Fitting a nanobody to a CHY-type domain

How could a nanobody grip a surface where exposed backbone, greasy side chains and charged groups lay side by side? Each needed a different partner to make up for the water it would lose. That was the problem posed by our target, a CHY-type domain-containing protein. All structures and binding effects here were predicted by computation, and none was measured.

Target sequence: MTNSPDRSGPSASGETRTTRPPEADSRFTVPLRGVDVDAETRCAHWHSAVDIVALRCGCCDAFYPCASCHEATVGRAFTPWPLARADEPAVLCGACRTLLTPGAYLASGDACPSCGAAFNPGCRAHRGLYFEAPEASGDRAVAAPGS

Starting nanobody: QVQLVETGGGLVQPGGSLRLSCTASGFTIRNYVSRWVRQAPGKGLEWLSGIKPNTDTATYADSVKGRFTISRDNAKNTLYLQMNSLQPDDTAVYFCAANEVRTFLGLIYVTSLVYWGQGTQVTVSS

Predicted complex (target, then binder):
Amino acid sequence: MTNSPDRSGPSASGETRTTRPPEADSRFTVPLRGVDVDAETRCAHWHSAVDIVALRCGCCDAFYPCASCHEATVGRAFTPWPLARADEPAVLCGACRTLLTPGAYLASGDACPSCGAAFNPGCRAHRGLYFEAPEASGDRAVAAPGS
Amino acid sequence: QVQLVETGGGLVQPGGSLRLSCTASGFTIRNYVSRWVRQAPGKGLEWLSGIKPNTDTATYADSVKGRFTISRDNAKNTLYLQMNSLQPDDTAVYFCAANEVRTFLGLIYVTSLVYWGQGTQVTVSS
């Protein structure tokens, strides 16, 4: 457990969401936090059938279903996962609990390579919120035929 | 030298069956997350089925569940796709792919290192 969800809640901001950060969710074997998280990592902010990924934050080394979940629990913007650590797992598939590196996720074609569950293409489209990007290079993966 | 080679494609009538093979060279297929995908004319890649390295747990897309069966023969270093009850909509180039896995905190995670075959054509028509 590496999260330190300190003091966002005590500020008593009744007009904005002022909840205390929830504890890590015990259903998952990695540290995972968020708001109204279900068993497949949907959250209060993203609840569609394809909102089933959680992302590892570069600032707190825990997984969050979305950047808004991180802001709600930590009180600051999500830090993209650092390029220097791109060989580590940083994405969780909520459907099958398989962990993926950023490169494995980004090359997945919006489906889990392990279980085939569909991912929201919008999350990959907004990759700059979640992963530090090299300028034009990607992973060293061999491209899929036709991709 | 690392290679995946698909074989077993061809022309088949609706309702027919084919078995595709994907033989790996230069790496041990049982240690990878392995899958079949297809690309129909004018379409993107569609994930069909996958099999995990630590178990023989197989998963299937709804479009092929009950008709297609993935299996792996570790002695032959070969992945199979048994395709039954084929329909014209199954016409596509079929590819196998294998992603490297590593362990983190006792969990398997999939890296961006992936090998692809060159594909085998399956055509279902009368």

Numbering ran sequentially along each chain, with no antibody scheme. In the starting model, the binder's CDR3 lay along the target strand around L99, while its CDR1, CDR2 and framework met the target loop from P113 to G116. Each mutant was made from the best design so far, which we will call the parent.

1. We begin with K52N/T111V/S112K. Binder K52, in CDR2, had grazed target C96, T98 and S114. In CDR3, T111 had rested on target T101, and S112 on target G103 and D139. This mutant was predicted to engage the target less strongly than the parent did. It had no reliable pose, so contacts could not single out a cause.

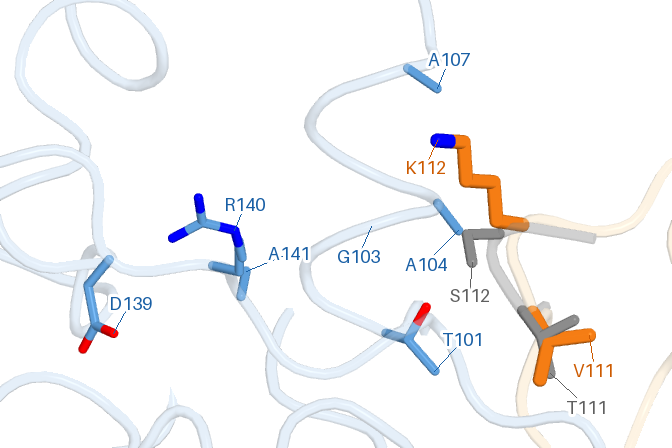
S112K and T111V near target T101, G103 and D139, with old side chains gray, new ones orange and target residues blue. Dashes in these pictures mark polar contacts in a single prediction; the text counts only contacts that most of the models share.

2. S112M changed only the serine that lay against target G103 and D139. There was reason to expect that it made binding much weaker. The methionine could not be placed with confidence, but one inference was that this spot, close against a glycine, suited a small side chain.

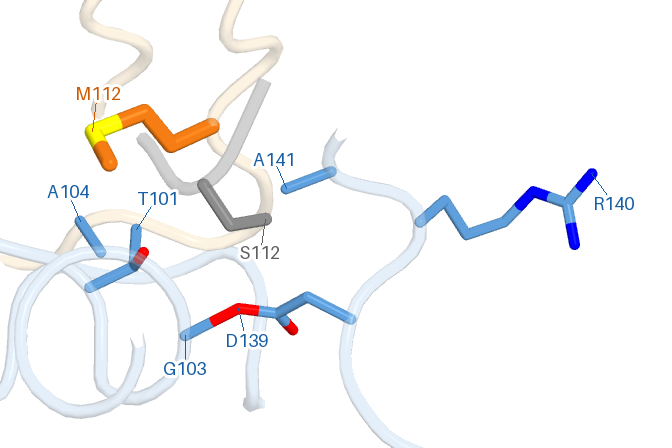
S112M laid onto the parent's pose, near target G103 and D139.

3. V33A/G50S/T111Y altered all three CDRs. Binder V33 had leaned on target S114, which G50 only brushed, and binder T111 had met target T101. The binder bearing these mutations was predicted to stick worse than the parent. No dependable pose emerged, and their effects could not be separated.

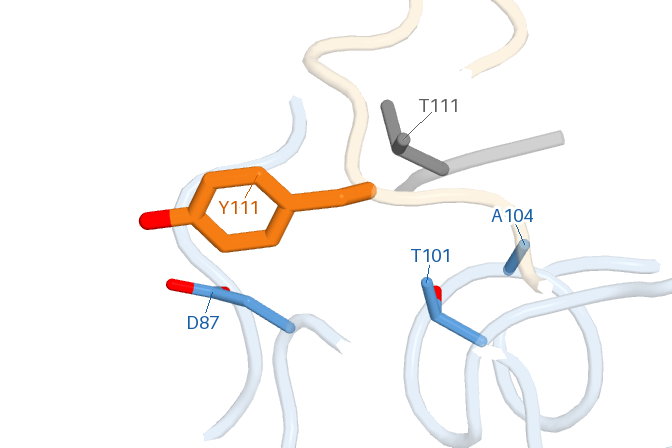
T111Y laid onto the parent's pose, near target D87, T101 and A104.

4. F104P replaced a CDR3 phenylalanine that had no lasting contact with the target. In the computation, this mutant engaged the target less strongly than the parent did. Proline found no steady partner either, so contacts did not explain the loss. Its ring may have restricted the loop's shape.

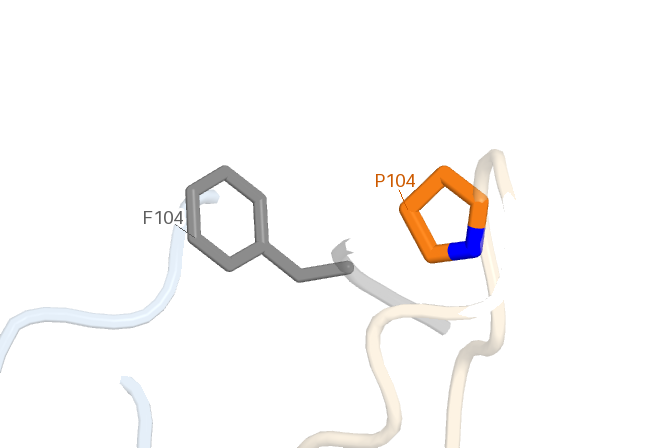
F104P, with the old binder laid onto the new pose and no target residue close enough to draw.

5. V114G removed a CDR3 side chain that had rested on target A141. Binding was expected to be neither stronger nor weaker, and the parent was kept. Glycine held no steady contact and the pose shifted, suggesting that the valine's contact had been dispensable.

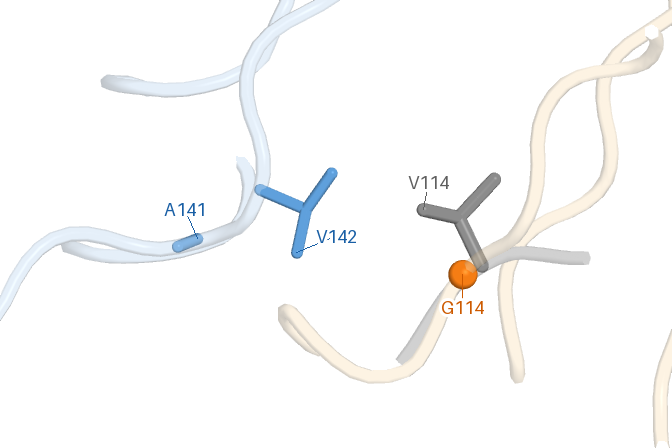
V114G beside target A141 and V142.

6. V110T changed a CDR3 valine that sat against target T98 and L100 and made backbone-to-backbone hydrogen bonds with target L99 and T101. The binder bearing it was predicted to stick far worse than the parent. Its pose was uncertain. Threonine is about valine's size but trades a methyl for a hydroxyl, so the site probably needed a nonpolar group.

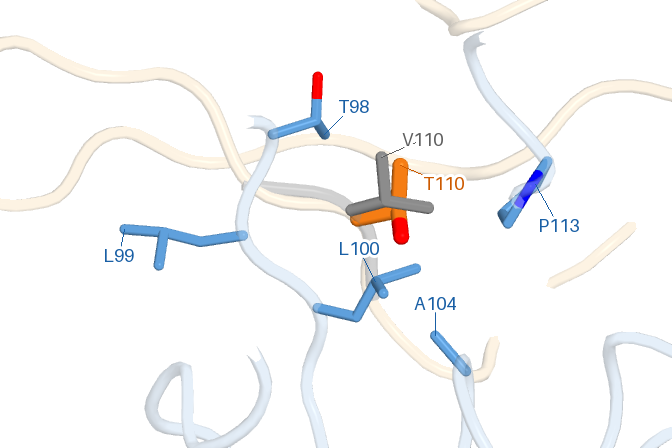
V110T among target T98, L99, L100 and P113.

7. L105R put a positive charge in CDR3, in place of a leucine without any persistent target contact. This mutant was modelled as engaging the target more strongly than the parent did, and it became the new parent. Arginine also lacked a steady partner, leaving the gain unexplained by contacts.

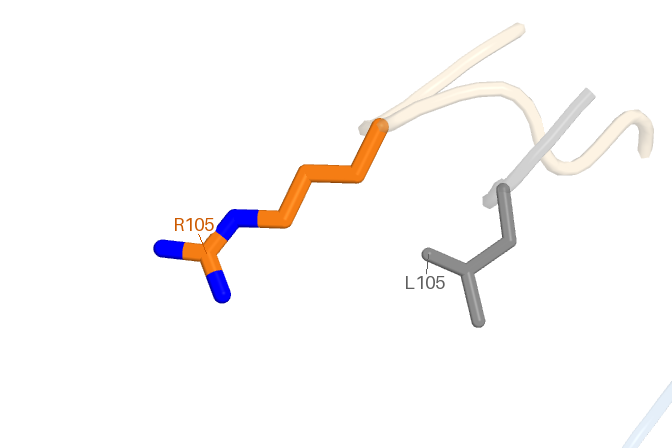
L105R, with the old binder laid onto the new pose and no target residue within drawing range.

8. F104W enlarged a CDR3 ring that, in this parent, just skimmed target E88. There was reason to expect stronger binding, and the mutation was carried forward. Tryptophan settled against target R56, P89 and L99, its broad face probably spanning a patch that phenylalanine had missed. Binder L107 also reached target T29, and binder R105 formed a salt bridge with target D61, though it came near the like charge of target R56.

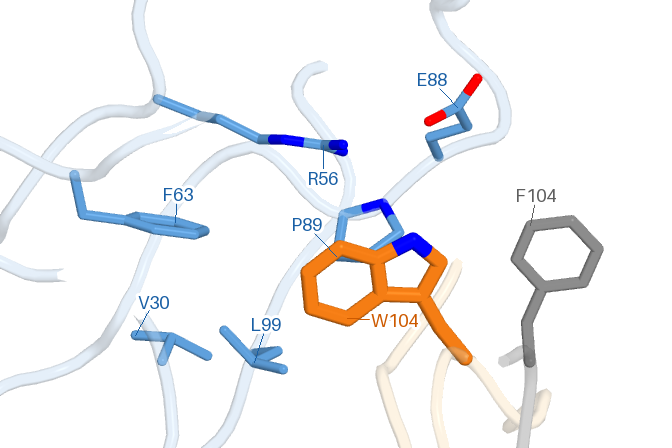
F104W with target R56, E88, P89 and L99.

9. T59N changed a CDR2 threonine that touched target C115 and hydrogen-bonded to the backbone of target S114. The binder bearing it was predicted to stick about as well as the parent, which stayed in place. Asparagine kept the packing but lost the hydrogen bond, while binder framework W47 gained one to the backbone of target P113. Perhaps the two changes cancelled.

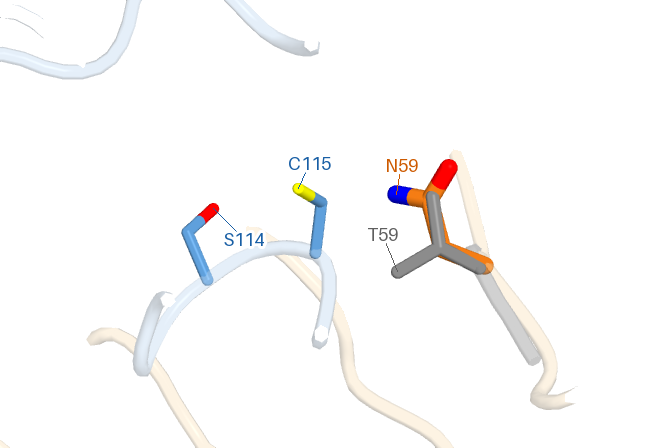
T59N beside target S114 and C115.

10. Next came V33L/V110I/L113K. Binder V33 had touched target S114, binder V110 had paired with the target strand and met target L100, and L113 in CDR3 had no regular contact. The mutant was predicted to engage the target more strongly than the parent did, and all three mutations were kept. Binder I110 retained the backbone pairing and now lay against target T98 and P113, while L33 stayed on target S114 and K113 remained free. Binder W47 gained a hydrogen bond to the backbone of target P113, and binder K52 lost one to that of target C96. Isoleucine's extra carbon plausibly helped, but its share was never isolated.

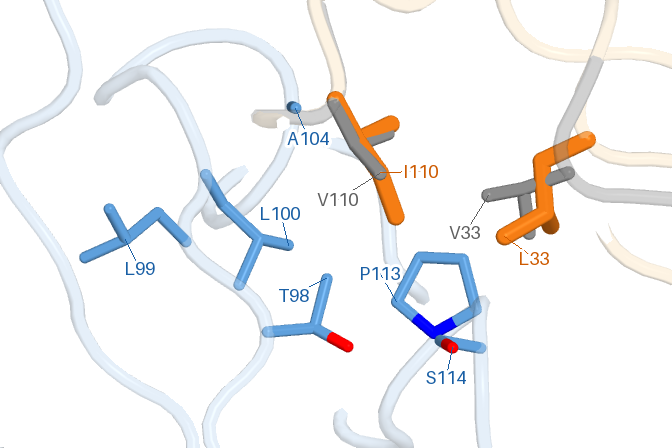
V110I and V33L with target T98, L100, P113 and S114.

11. N99W placed a large ring in CDR3, where asparagine had only brushed target P113. It was expected to make binding much weaker. Tryptophan pressed against target A104, A107 and P113, but binder W47 lost its hydrogen bond to that proline's backbone. The added bulk may have made its contacts at the expense of the surrounding fit.

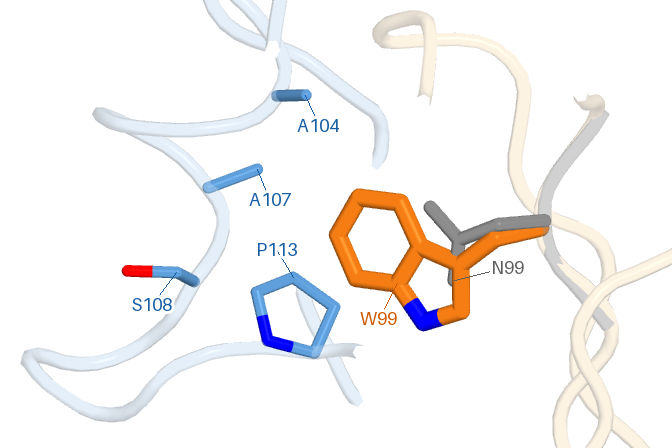
N99W with target A104, A107 and P113.

12. W104V/Y109H/S112Y lay wholly in CDR3. Binder W104 had covered target V30, R56, P89 and L99, and binder S112 had touched target G103. Binder Y109 had lain on target P89, L99 and T101 and hydrogen-bonded to the backbone of target D87. The resulting binder was predicted to stick far worse than the parent. Histidine kept the old tyrosine's contacts, Y112 added a backbone hydrogen bond to target T101, and binder R105 gained a salt bridge with target E88 while nearing target R85. But V104 reached only target E88, and binder L107 left target T29. Losing the tryptophan's coverage was a plausible cause, though not a proven one.

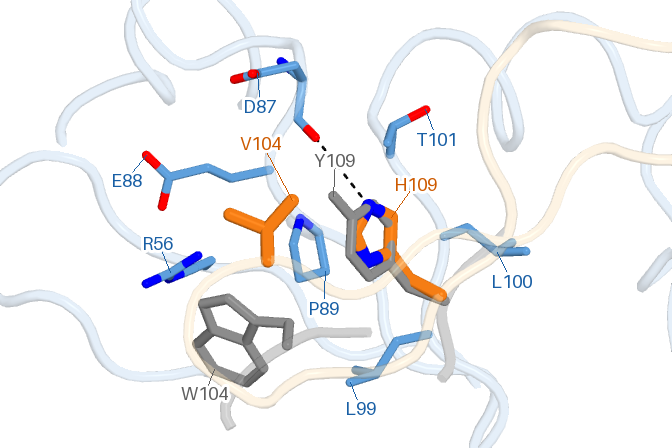
Y109H and W104V with target D87, E88, P89 and L99.

13. W104F/R105L/S112D restored two starting residues and added an acid. Binder W104 had covered its patch around target P89, binder R105 had paired with target D61 near target R56, and binder S112 had met target G103. As modelled, this mutant engaged the target far less strongly than the parent did. Phenylalanine kept the same partners, as did aspartate, while leucine traded the salt bridge for contact with target V30. The smaller ring, the lost ion pair or the new charge could each have contributed.

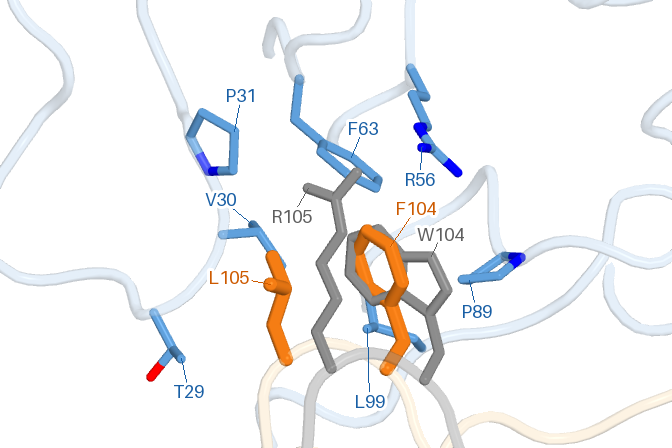
W104F and R105L with target V30, R56, P89 and L99.

14. W104Y put a phenol in place of the indole lying on target V30, R56, P89 and L99. There was reason to expect that this weakened binding. Of those partners, tyrosine kept only P89. Together with the phenylalanine comparison, this suggested that the patch preferred tryptophan's fused rings to a single aromatic ring.

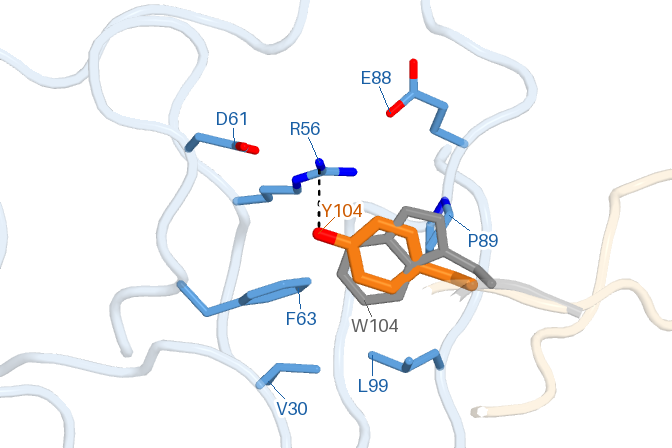
W104Y with target V30, R56, P89 and L99.

15. L33S/T111D/S112M changed binder residues that had rested on target S114, T101 and G103, respectively. The binder bearing them was computed to stick far worse than the parent. Serine now scarcely reached target S114, aspartate only grazed target T101 and A104, and methionine stayed on target G103. Looser packing may have mattered, although S112M alone had already been costly in an earlier parent.

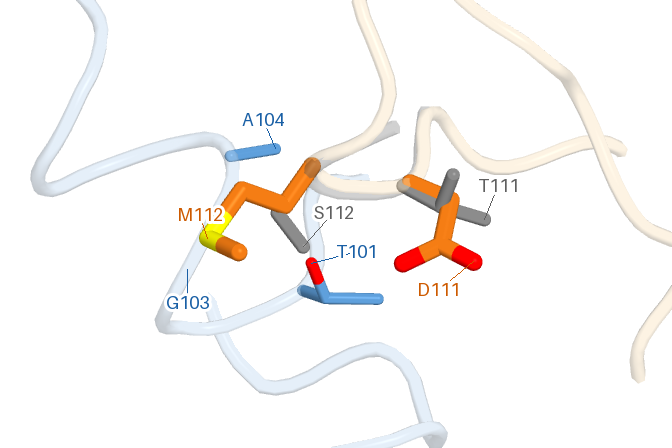
S112M and T111D beside target T101, G103 and A104.

16. I108H replaced a CDR3 isoleucine in glancing contact with target L99. This mutant was predicted to engage the target about as strongly as the parent did, and it was not kept. Histidine made the same faint contact, and binder L33 picked up target P113. The side chain at binder position 108 apparently contributed little.

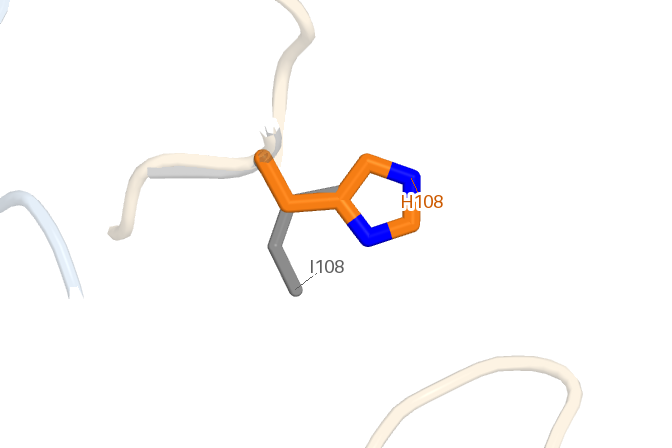
I108H, with no target residue near enough to be drawn.

17. L33P put proline into CDR1, where leucine had leaned on target S114. The expectation was much weaker binding. Proline touched both target P113 and S114, but binder R35 lost its packing on target P113, and binder W47 lost its hydrogen bond there. Proline, rigid and lacking a backbone NH, may have distorted the surface that held this target loop.

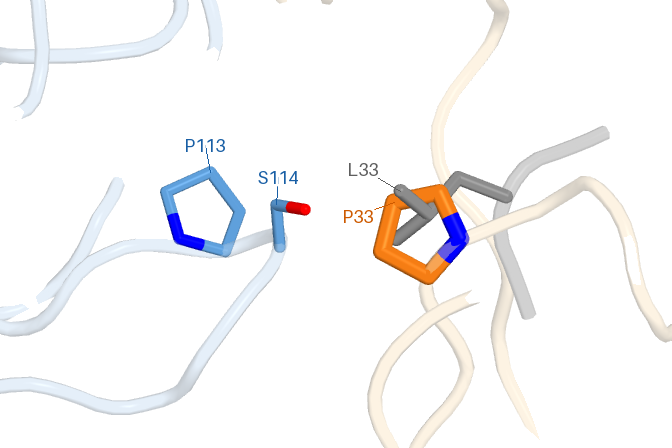
L33P beside target P113 and S114.

The best design overall was therefore mutant 10, which carried V33L/F104W/L105R/V110I/L113K. It had a confidently modelled interface and was predicted to bind far better than the starting nanobody.

Final sequence: QVQLVETGGGLVQPGGSLRLSCTASGFTIRNYLSRWVRQAPGKGLEWLSGIKPNTDTATYADSVKGRFTISRDNAKNTLYLQMNSLQPDDTAVYFCAANEVRTWRGLIYITSKVYWGQGTQVTVSS

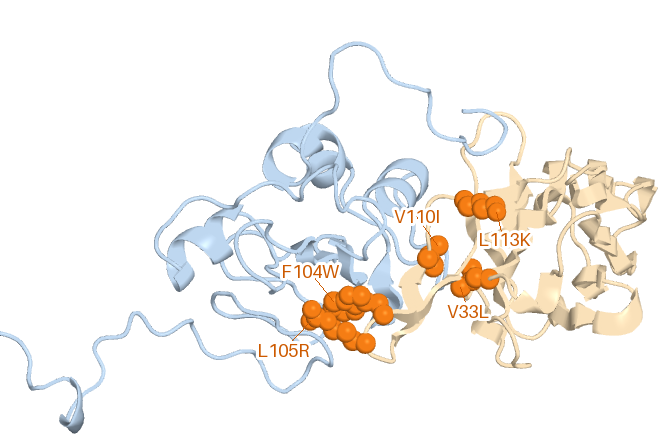
The whole final complex, with the target pale blue, the binder pale orange and side chains that differ from the start as orange spheres.

So what did this target want? The predictions favored a CDR3 that paired its backbone with target L99 and T101, with a nonpolar, branched valine or isoleucine at binder position 110. They favored tryptophan at binder position 104, over target V30, R56, P89 and L99, and arginine at 105, within reach of target D61. Binder L107, Y109 and T111 completed that surface, though none was tested alone. On the target loop around P113, the favored arrangement had an aliphatic residue at binder position 33, with binder R35 and W47 undisturbed.

The predictions argued against polar threonine at binder position 110, tryptophan's bulk at 99, and proline at 33 or 104. They also favored keeping the small serine at 112, since every mutant that replaced it fared worse, although only methionine was tried alone. Binder positions 59, 108 and 114 each tolerated the one mutation tried, with no predicted gain.